# Editing a minibinder against a PIN domain-containing protein

The starting design was a 63-residue helical minibinder that laid its first two helices against a largely helical patch of its target, a PIN domain-containing protein from Cyanobacteriota.

Target: MYLLDTDHLTILERGGQDAQILLARLSNINPNEVVATTIVTYEEQTRGWLSFMAKSRSLEAQVEAYQKLQQHIVNFCSIPVIGFETPAAAIFQNLKKTYPRLGPMDLKIAAIVIANNATLLTRNMSDFSKIKDLKAEDWTINSP

Starting binder: NRSRPMSEAEREILIKAVRLYLEHGSRAGMFVAKMVLQLYDVDISGLSDEDRELVREFQRRTQ

Predicted starting complex, target first:
Amino acid sequence: MYLLDTDHLTILERGGQDAQILLARLSNINPNEVVATTIVTYEEQTRGWLSFMAKSRSLEAQVEAYQKLQQHIVNFCSIPVIGFETPAAAIFQNLKKTYPRLGPMDLKIAAIVIANNATLLTRNMSDFSKIKDLKAEDWTINSP
Amino acid sequence: NRSRPMSEAEREILIKAVRLYLEHGSRAGMFVAKMVLQLYDVDISGLSDEDRELVREFQRRTQ
């Protein structure tokens, strides 16, 4: 199981060459492996869109902001989403004690990944590599 | 009118992913195909008749 972080999803949503490289790499994994994202990643993107809407002052800007929010719903209708459940909550509690300087959203993502024995796809290797039991990889860079 | 034209690279990725799903049950293939079709809003009318039928079969199975 591979779980996409916000940065990997944003690359796919933007399209272009970086998205094509990532999609090609994803198509080559073991057929039985699931590709998904976390509910916490969905929350993070949703907060971003709600903040963008709150800053949209003109009616023209509001029309665009609501179109983006509507597209955000459509995008997540077809993406498998892994929930934050009791096993992940217990792991999160321990991670918070061990890594008090890491952000709570990142620690919830890590807890979901660990609870599902998954690999996180993220660009934030500087923070996620600190977490001992977490498998994290950056698929946005060239693979040797 | 409709969605933008599909690039050659997007077409190759889409058709490979669709075949991986239809022929081998690839979950990753299904994810990749859905990303190309859903996020990029591409026009499939420019595909060959064979490729367009593969995409339509994929869409029928994954609704």

Every structure and outcome here was computed, not measured.

The binder's second helix supplied most of the interface. Its Phe31 nestled among target Leu4, Leu12, Leu26 and Val35, while its Val32 and Met35 covered target Leu23. Alongside, the first helix met the more polar target residues Gln20, Ser27 and Asn28. Each round edited the best design so far, the current lead.

## 1. Val32Tyr

With Val32Tyr in the second helix, computed binding fell sharply. The valine had fitted against target Leu23, Leu26 and Ser27, whereas the variant could not be placed reliably. The aromatic ring was probably too large for that space, and the edit was dropped.

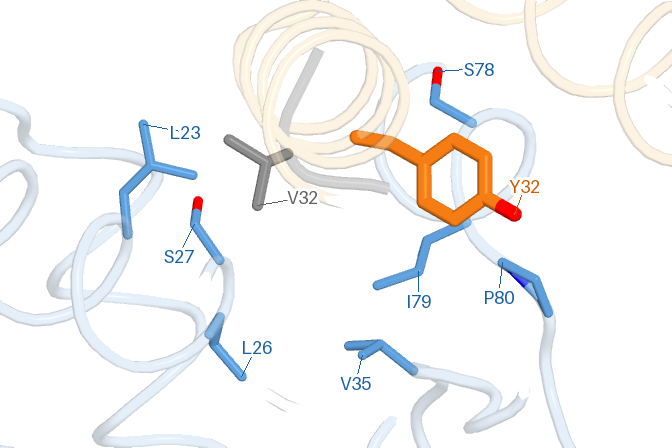
Val32Tyr near target Leu23, Leu26 and Ser27, with the old side chain gray, the new one orange and target residues blue. The close-ups each come from a single predicted structure, whose polar contacts are dashed; the text follows the consensus of the predictions, so the two can differ.

## 2. Arg27Asn

Arg27Asn, at the start of the second helix, had a negative predicted effect. The backbone hydrogen bond with target Pro31 survived, but the shorter side chain no longer rested on target Val34, and binder Phe31 lost target Leu4. Thinner packing may have been the cost. The starting design remained the current lead.

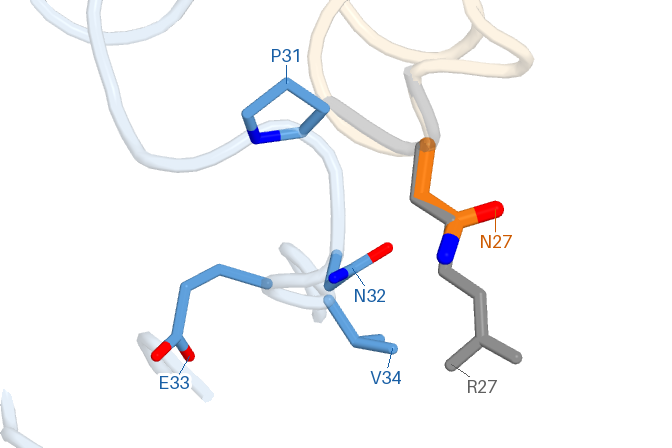
Arg27Asn beside target Pro31 and Val34.

## 3. Ala9Lys, Glu10Asp, Arg27Asn

Combining Ala9Lys and Glu10Asp in the first helix with Arg27Asn made the design more likely to bind, by the model. Where the old first-helix residues had only grazed target Gln20, Lys9 now lay against it and Asp10 hydrogen-bonded to it. This time Asn27 kept target Val34 and hydrogen-bonded to the backbone of target Val35, a role that suits an amide. Its value apparently depended on its companions. All three edits entered the current lead.

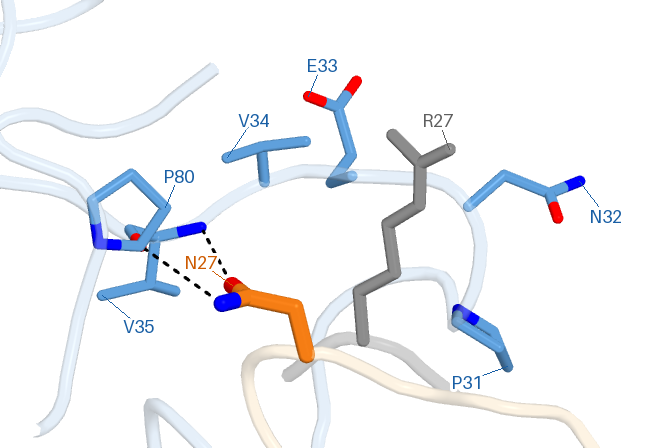
Arg27Asn with target Pro31, Val34 and Val35.

## 4. Arg4Ser, Ser26Phe, Gln38Leu

Together, Arg4Ser, Ser26Phe and Gln38Leu sent computed binding far down and were discarded. In the binder's loops, Arg4 had skimmed target Gly16 and Ser26 had rested on target Pro31; in the second helix, Gln38 had brushed target Gln71 and Asn75. No dependable pose emerged. Crowding by phenylalanine was one possible cause, though no edit was isolated.

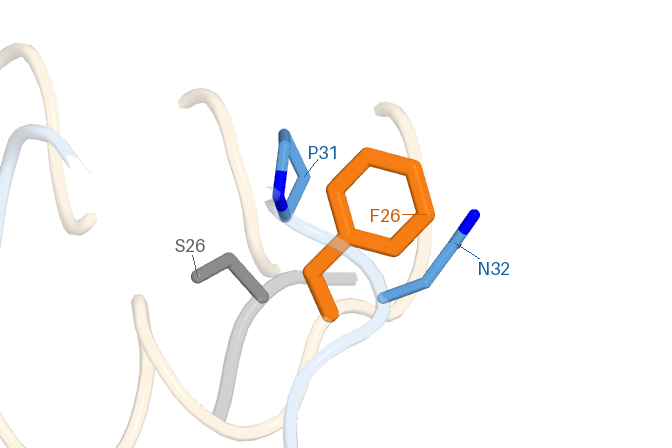
Ser26Phe next to target Pro31 and Asn32.

## 5. Ser26Thr

The predicted effect of Ser26Thr, in the loop joining the first two helices, was strongly negative. Threonine still touched target Pro31, but binder His24 lost that proline and binder Ala28 lost target Val35. A branched side chain may have distorted this short turn, so serine stayed.

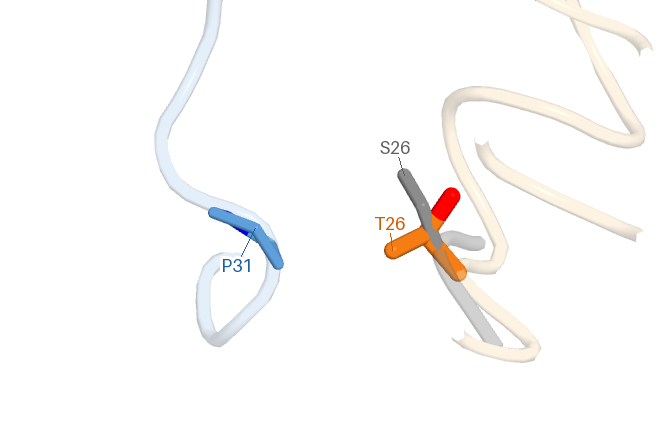
Ser26Thr beside target Pro31.

## 6. Met35Lys

Met35Lys, in the second helix, raised computed binding and joined the current lead. Methionine had pressed against target Leu12 and Leu23, while lysine made only glancing contact with target Leu23 and Asn75. These contacts did not explain the gain. A positive charge near target Glu13 might have helped, although no steady salt bridge appeared in this round.

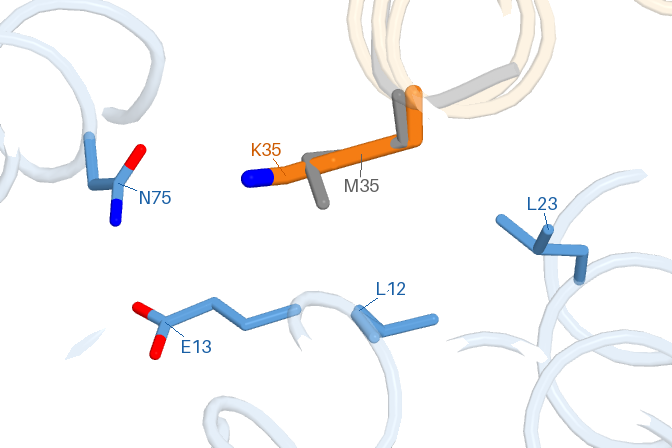
Met35Lys among target Leu12, Glu13, Leu23 and Asn75.

## 7. Met30Tyr, Lys34His, Val36Thr

The second-helix edits Met30Tyr, Lys34His and Val36Thr left computed binding about the same. Both new rings reached target Ser78, where their predecessors had made no lasting contact, and Thr36 grazed target Leu23 as valine had. Binder Lys35 formed a salt bridge with target Glu13, while binder Ser7 lost its hydrogen bond to target Gln20. The added contacts brought no clear benefit, and the current lead stood.

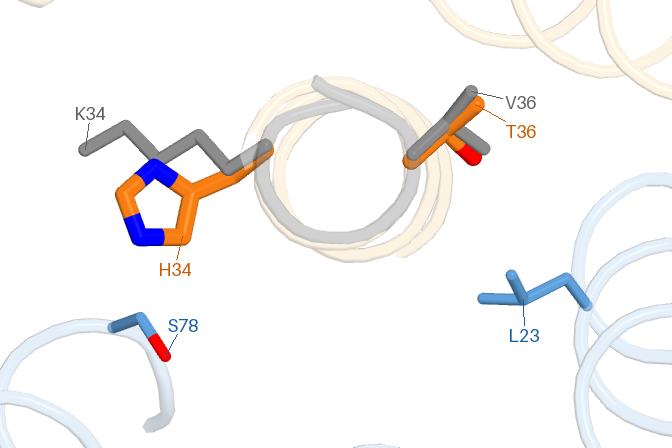
Lys34His and Val36Thr with target Leu23 and Ser78.

## 8. Arg4Lys, Val36Thr, Arg52Lys

By the model, Arg4Lys, Val36Thr and Arg52Lys made the design far less likely to bind, and none was kept. Arg4 had hydrogen-bonded to the backbone of target Arg14, Val36 had only brushed target Leu23, and Arg52, in the third helix, had no stable target partner. The variant found no convincing pose, a result these modest contacts did little to explain.

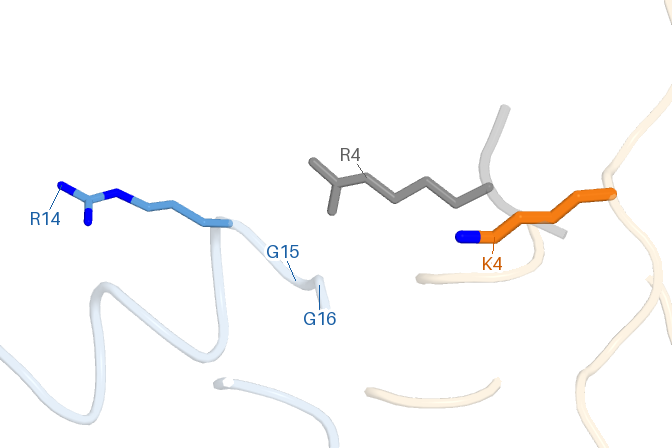
Arg4Lys, laid onto the earlier design's pose, near target Arg14, Gly15 and Gly16.

## 9. Ile13Arg, Lys16Arg, Leu20Ile

Computed binding dropped steeply with Ile13Arg, Lys16Arg and Leu20Ile along the first helix. Ile13 had covered target Leu23 and Ala24, Lys16 had hydrogen-bonded to target Asn28, and both Lys16 and Leu20 had leaned on target Ser27. The variant's placement was uncertain, perhaps because a charge had landed on a hydrophobic patch. The set was dropped.

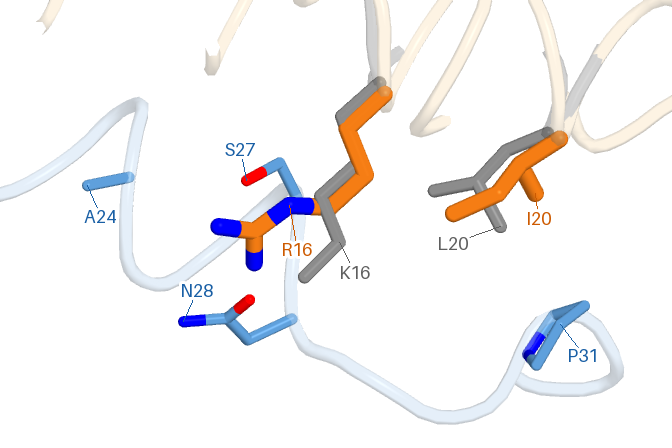
Leu20Ile and Lys16Arg, overlaid on the earlier pose, near target Ser27 and Asn28.

## 10. Lys9Thr, Ile13Phe, Phe31His

Lys9Thr, Ile13Phe and Phe31His had a large negative predicted effect and were not retained. Lys9 had met target Gln20, Ile13 had met target Leu23 and Ala24, and Phe31 had filled the pocket of target Leu4, Leu12, Leu26, Val35 and Ile79. No reliable pose remained. Polar histidine plausibly suited that oily pocket poorly, though the other edits may have contributed.

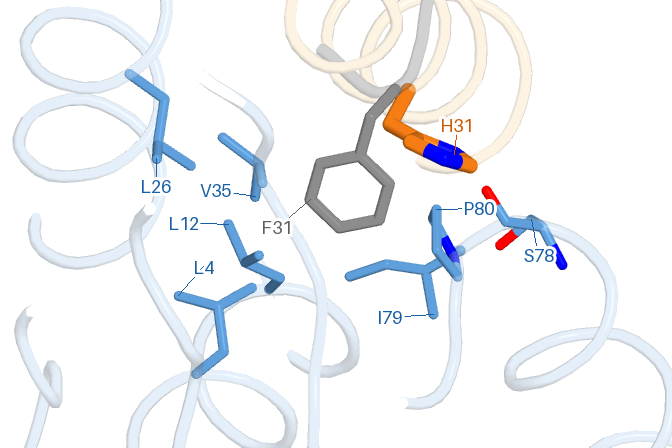
Phe31His, overlaid on the earlier pose, among target Leu4, Leu12, Leu26, Val35 and Ile79.

## 11. Lys9Leu, Ser26Phe, Val32Leu

After Lys9Leu, Ser26Phe and Val32Leu, the model judged binding much less likely. The old residues had touched target Gln20, Pro31, and Leu23 with Leu26, respectively, but the variant settled into no trustworthy arrangement. Enlarging binder positions 26 and 32 may again have overfilled tight spaces. The current lead was unchanged.

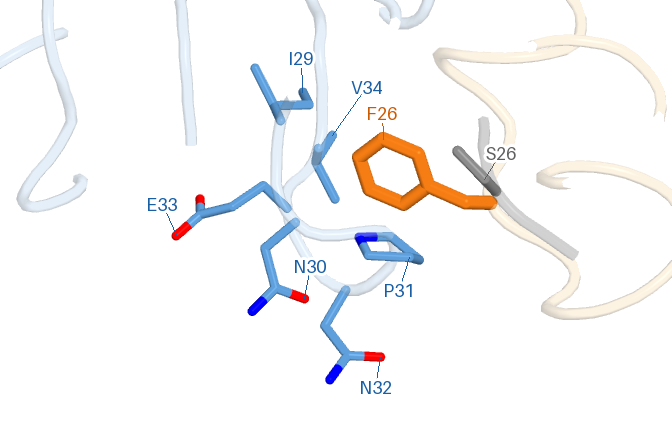
Ser26Phe, placed on the earlier pose, beside target Ile29 through Val34.

## 12. Arg4Tyr, Leu20Trp, Phe31Ile

Arg4Tyr, Leu20Trp and Phe31Ile greatly lowered computed binding and were set aside. Tyr4 lost the hydrogen bond to target Arg14, while Trp20 spread from target Ser27 onto Asn28, Ile29 and Pro31. Ile31 kept target Val35 and Ile79 but no longer reached the pocket's leucines. Broader contact at the rim seemingly could not make up for a poorly filled pocket.

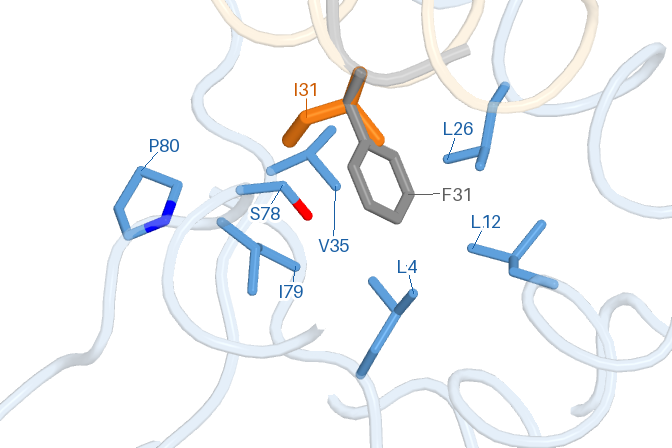
Phe31Ile among target Leu4, Leu12, Leu26, Val35 and Ile79.

## 13. Pro5Lys, Val36Thr, Val42Gly

The predicted effect of Pro5Lys, Val36Thr and Val42Gly was positive, and all three passed into the current lead. Binder loop positions 5 and 42 made no persistent target contact before or after, and position 36 still only skimmed target Leu23. Binder Val32 regained target Ser27, while binder Arg4 and Ser7 lost their hydrogen bonds to the target. The contacts offered no clear explanation; more flexible loops might have let the helices settle.

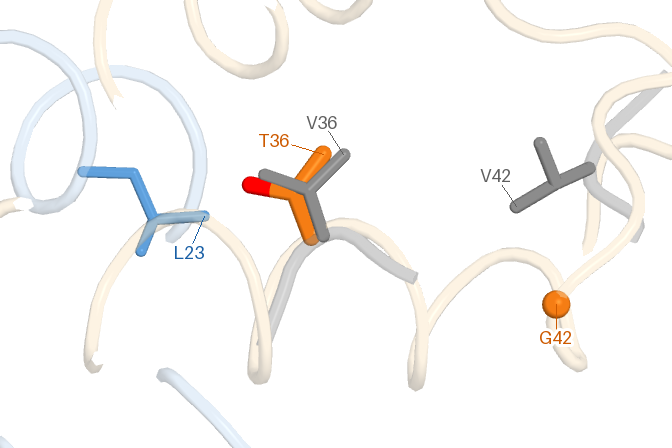
Val36Thr and Val42Gly with target Leu23.

## 14. Glu8Lys

Glu8Lys, early in the first helix, made essentially no difference to computed binding. Neither side chain engaged the target steadily, which probably explained why reversing the charge mattered so little. Glutamate was retained.

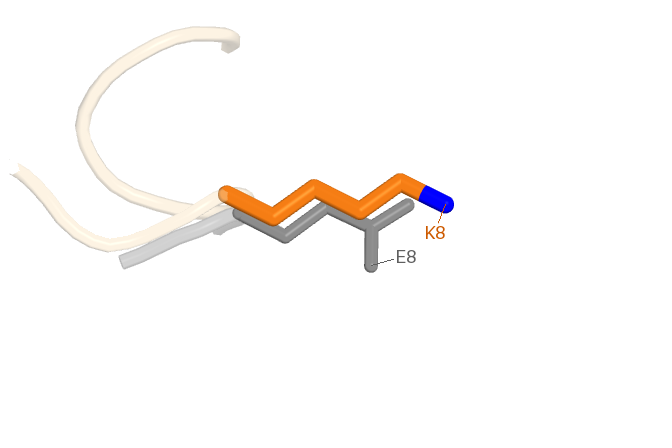
Glu8Lys, with no target residue near enough to be drawn.

## 15. Lys16Gln, Asn27Trp, Val32Trp

With Lys16Gln, Asn27Trp and Val32Trp, computed binding plunged. The binder adopted a different pose: position 16 left target Ser27 and Asn28 for the backbone of Cys77, Trp27 lay on a patch including target Leu12 and Leu23, and Trp32 moved to target Val35 and Ile79. The large rings probably could not fit the original arrangement, and the edits were rejected.

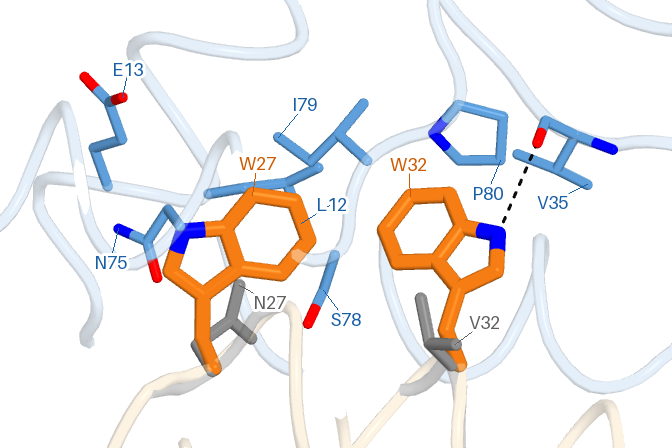
Asn27Trp and Val32Trp, with the old binder laid onto the new pose, near target Leu12, Val35 and Ile79.

## 16. Lys9Gln, Asn27Met, Gln38Arg

A design carrying Lys9Gln, Asn27Met and Gln38Arg was far less likely to bind, by the model. Gln9 scarcely reached target Gln20, and Met27 exchanged the contacts with target Val34 and Val35 for a backbone hydrogen bond with target Pro31. Arg38 hydrogen-bonded to target Asn75, but binder Lys16 and Leu20 slipped off target Ser27, suggesting a loosened first helix. The current lead held.

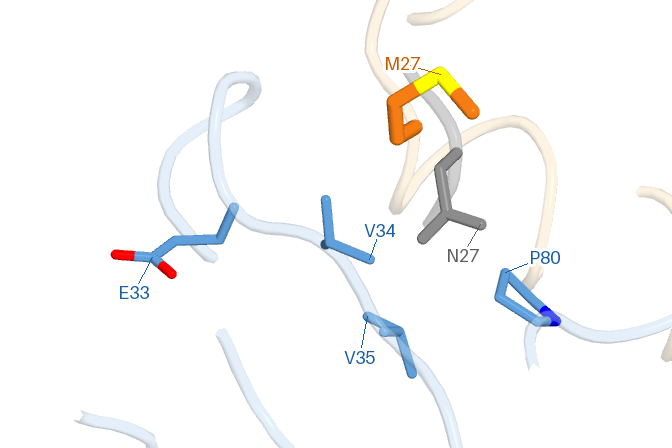
Asn27Met near target Val34, Val35 and Pro80.

## 17. Leu20Met, Ala28Ser, Phe31Val

Leu20Met, Ala28Ser and Phe31Val had a strongly negative predicted effect and were left behind. The pose changed, taking Met20 from target Ser27 to Val74, Cys77 and Ser78, and Ser28 from target Ile29 and Val35 to Glu13. Val31 retained only target Leu12 and Leu26. A smaller anchor with a more polar neighbor may have let the binder shift.

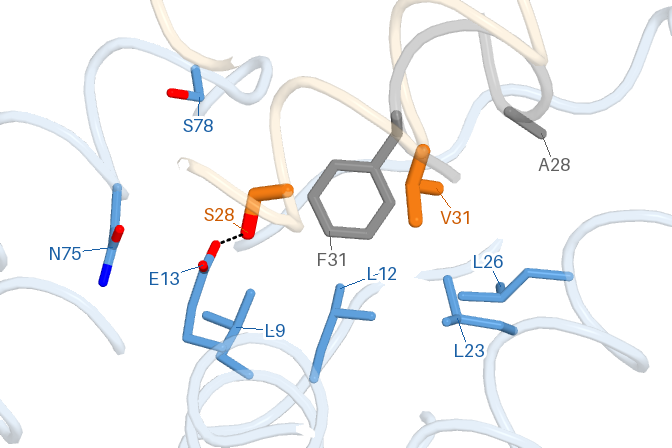
Phe31Val and Ala28Ser near target Leu12, Glu13 and Leu26.

## The resulting design and its lessons

The best design came from round 13 and carried Pro5Lys, Ala9Lys, Glu10Asp, Arg27Asn, Met35Lys, Val36Thr and Val42Gly. Its computed binding was far above the start's, and its interface was predicted with confidence.

Final binder: NRSRKMSEKDREILIKAVRLYLEHGSNAGMFVAKKTLQLYDGDISGLSDEDRELVREFQRRTQ

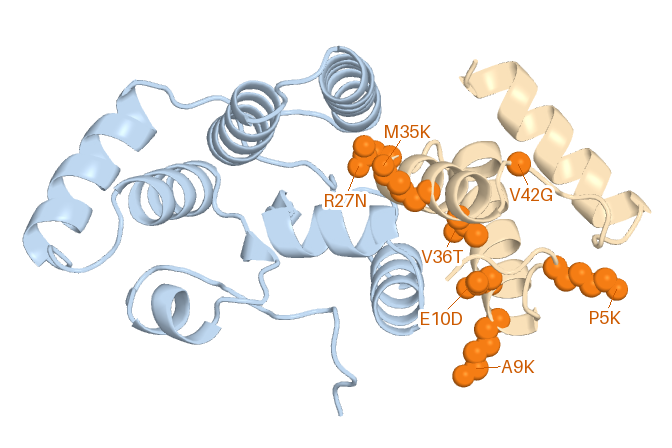
The whole final complex, with the target pale blue, the binder pale orange and side chains that differ from the start as orange spheres.

The predictions favored a hydrophobic center on the binder's second helix: aromatic Phe31 in the target's leucine-rich pocket, small Ala28 against target Ile29 and Val35, and compact Val32 against target Leu23 and Leu26. Binder Ile13 and Leu20 extended that packing, while binder His24 and a small Ser26 met target Pro31.

Around this center, they favored polar side chains: binder Lys9 and Asp10 at target Gln20, binder Lys16 at target Asn28, and binder Lys35, which finished in a salt bridge with target Glu13. Binder Asn27, at the backbone of target Val35, was favored only alongside the edits at 9 and 10.

The clearest things to avoid, by the model, were a bulky ring at binder position 32 and even modest extra bulk at 26. Smaller or more polar residues at 31 and larger ones at 13 also looked unfavorable, though that evidence came only from combined edits.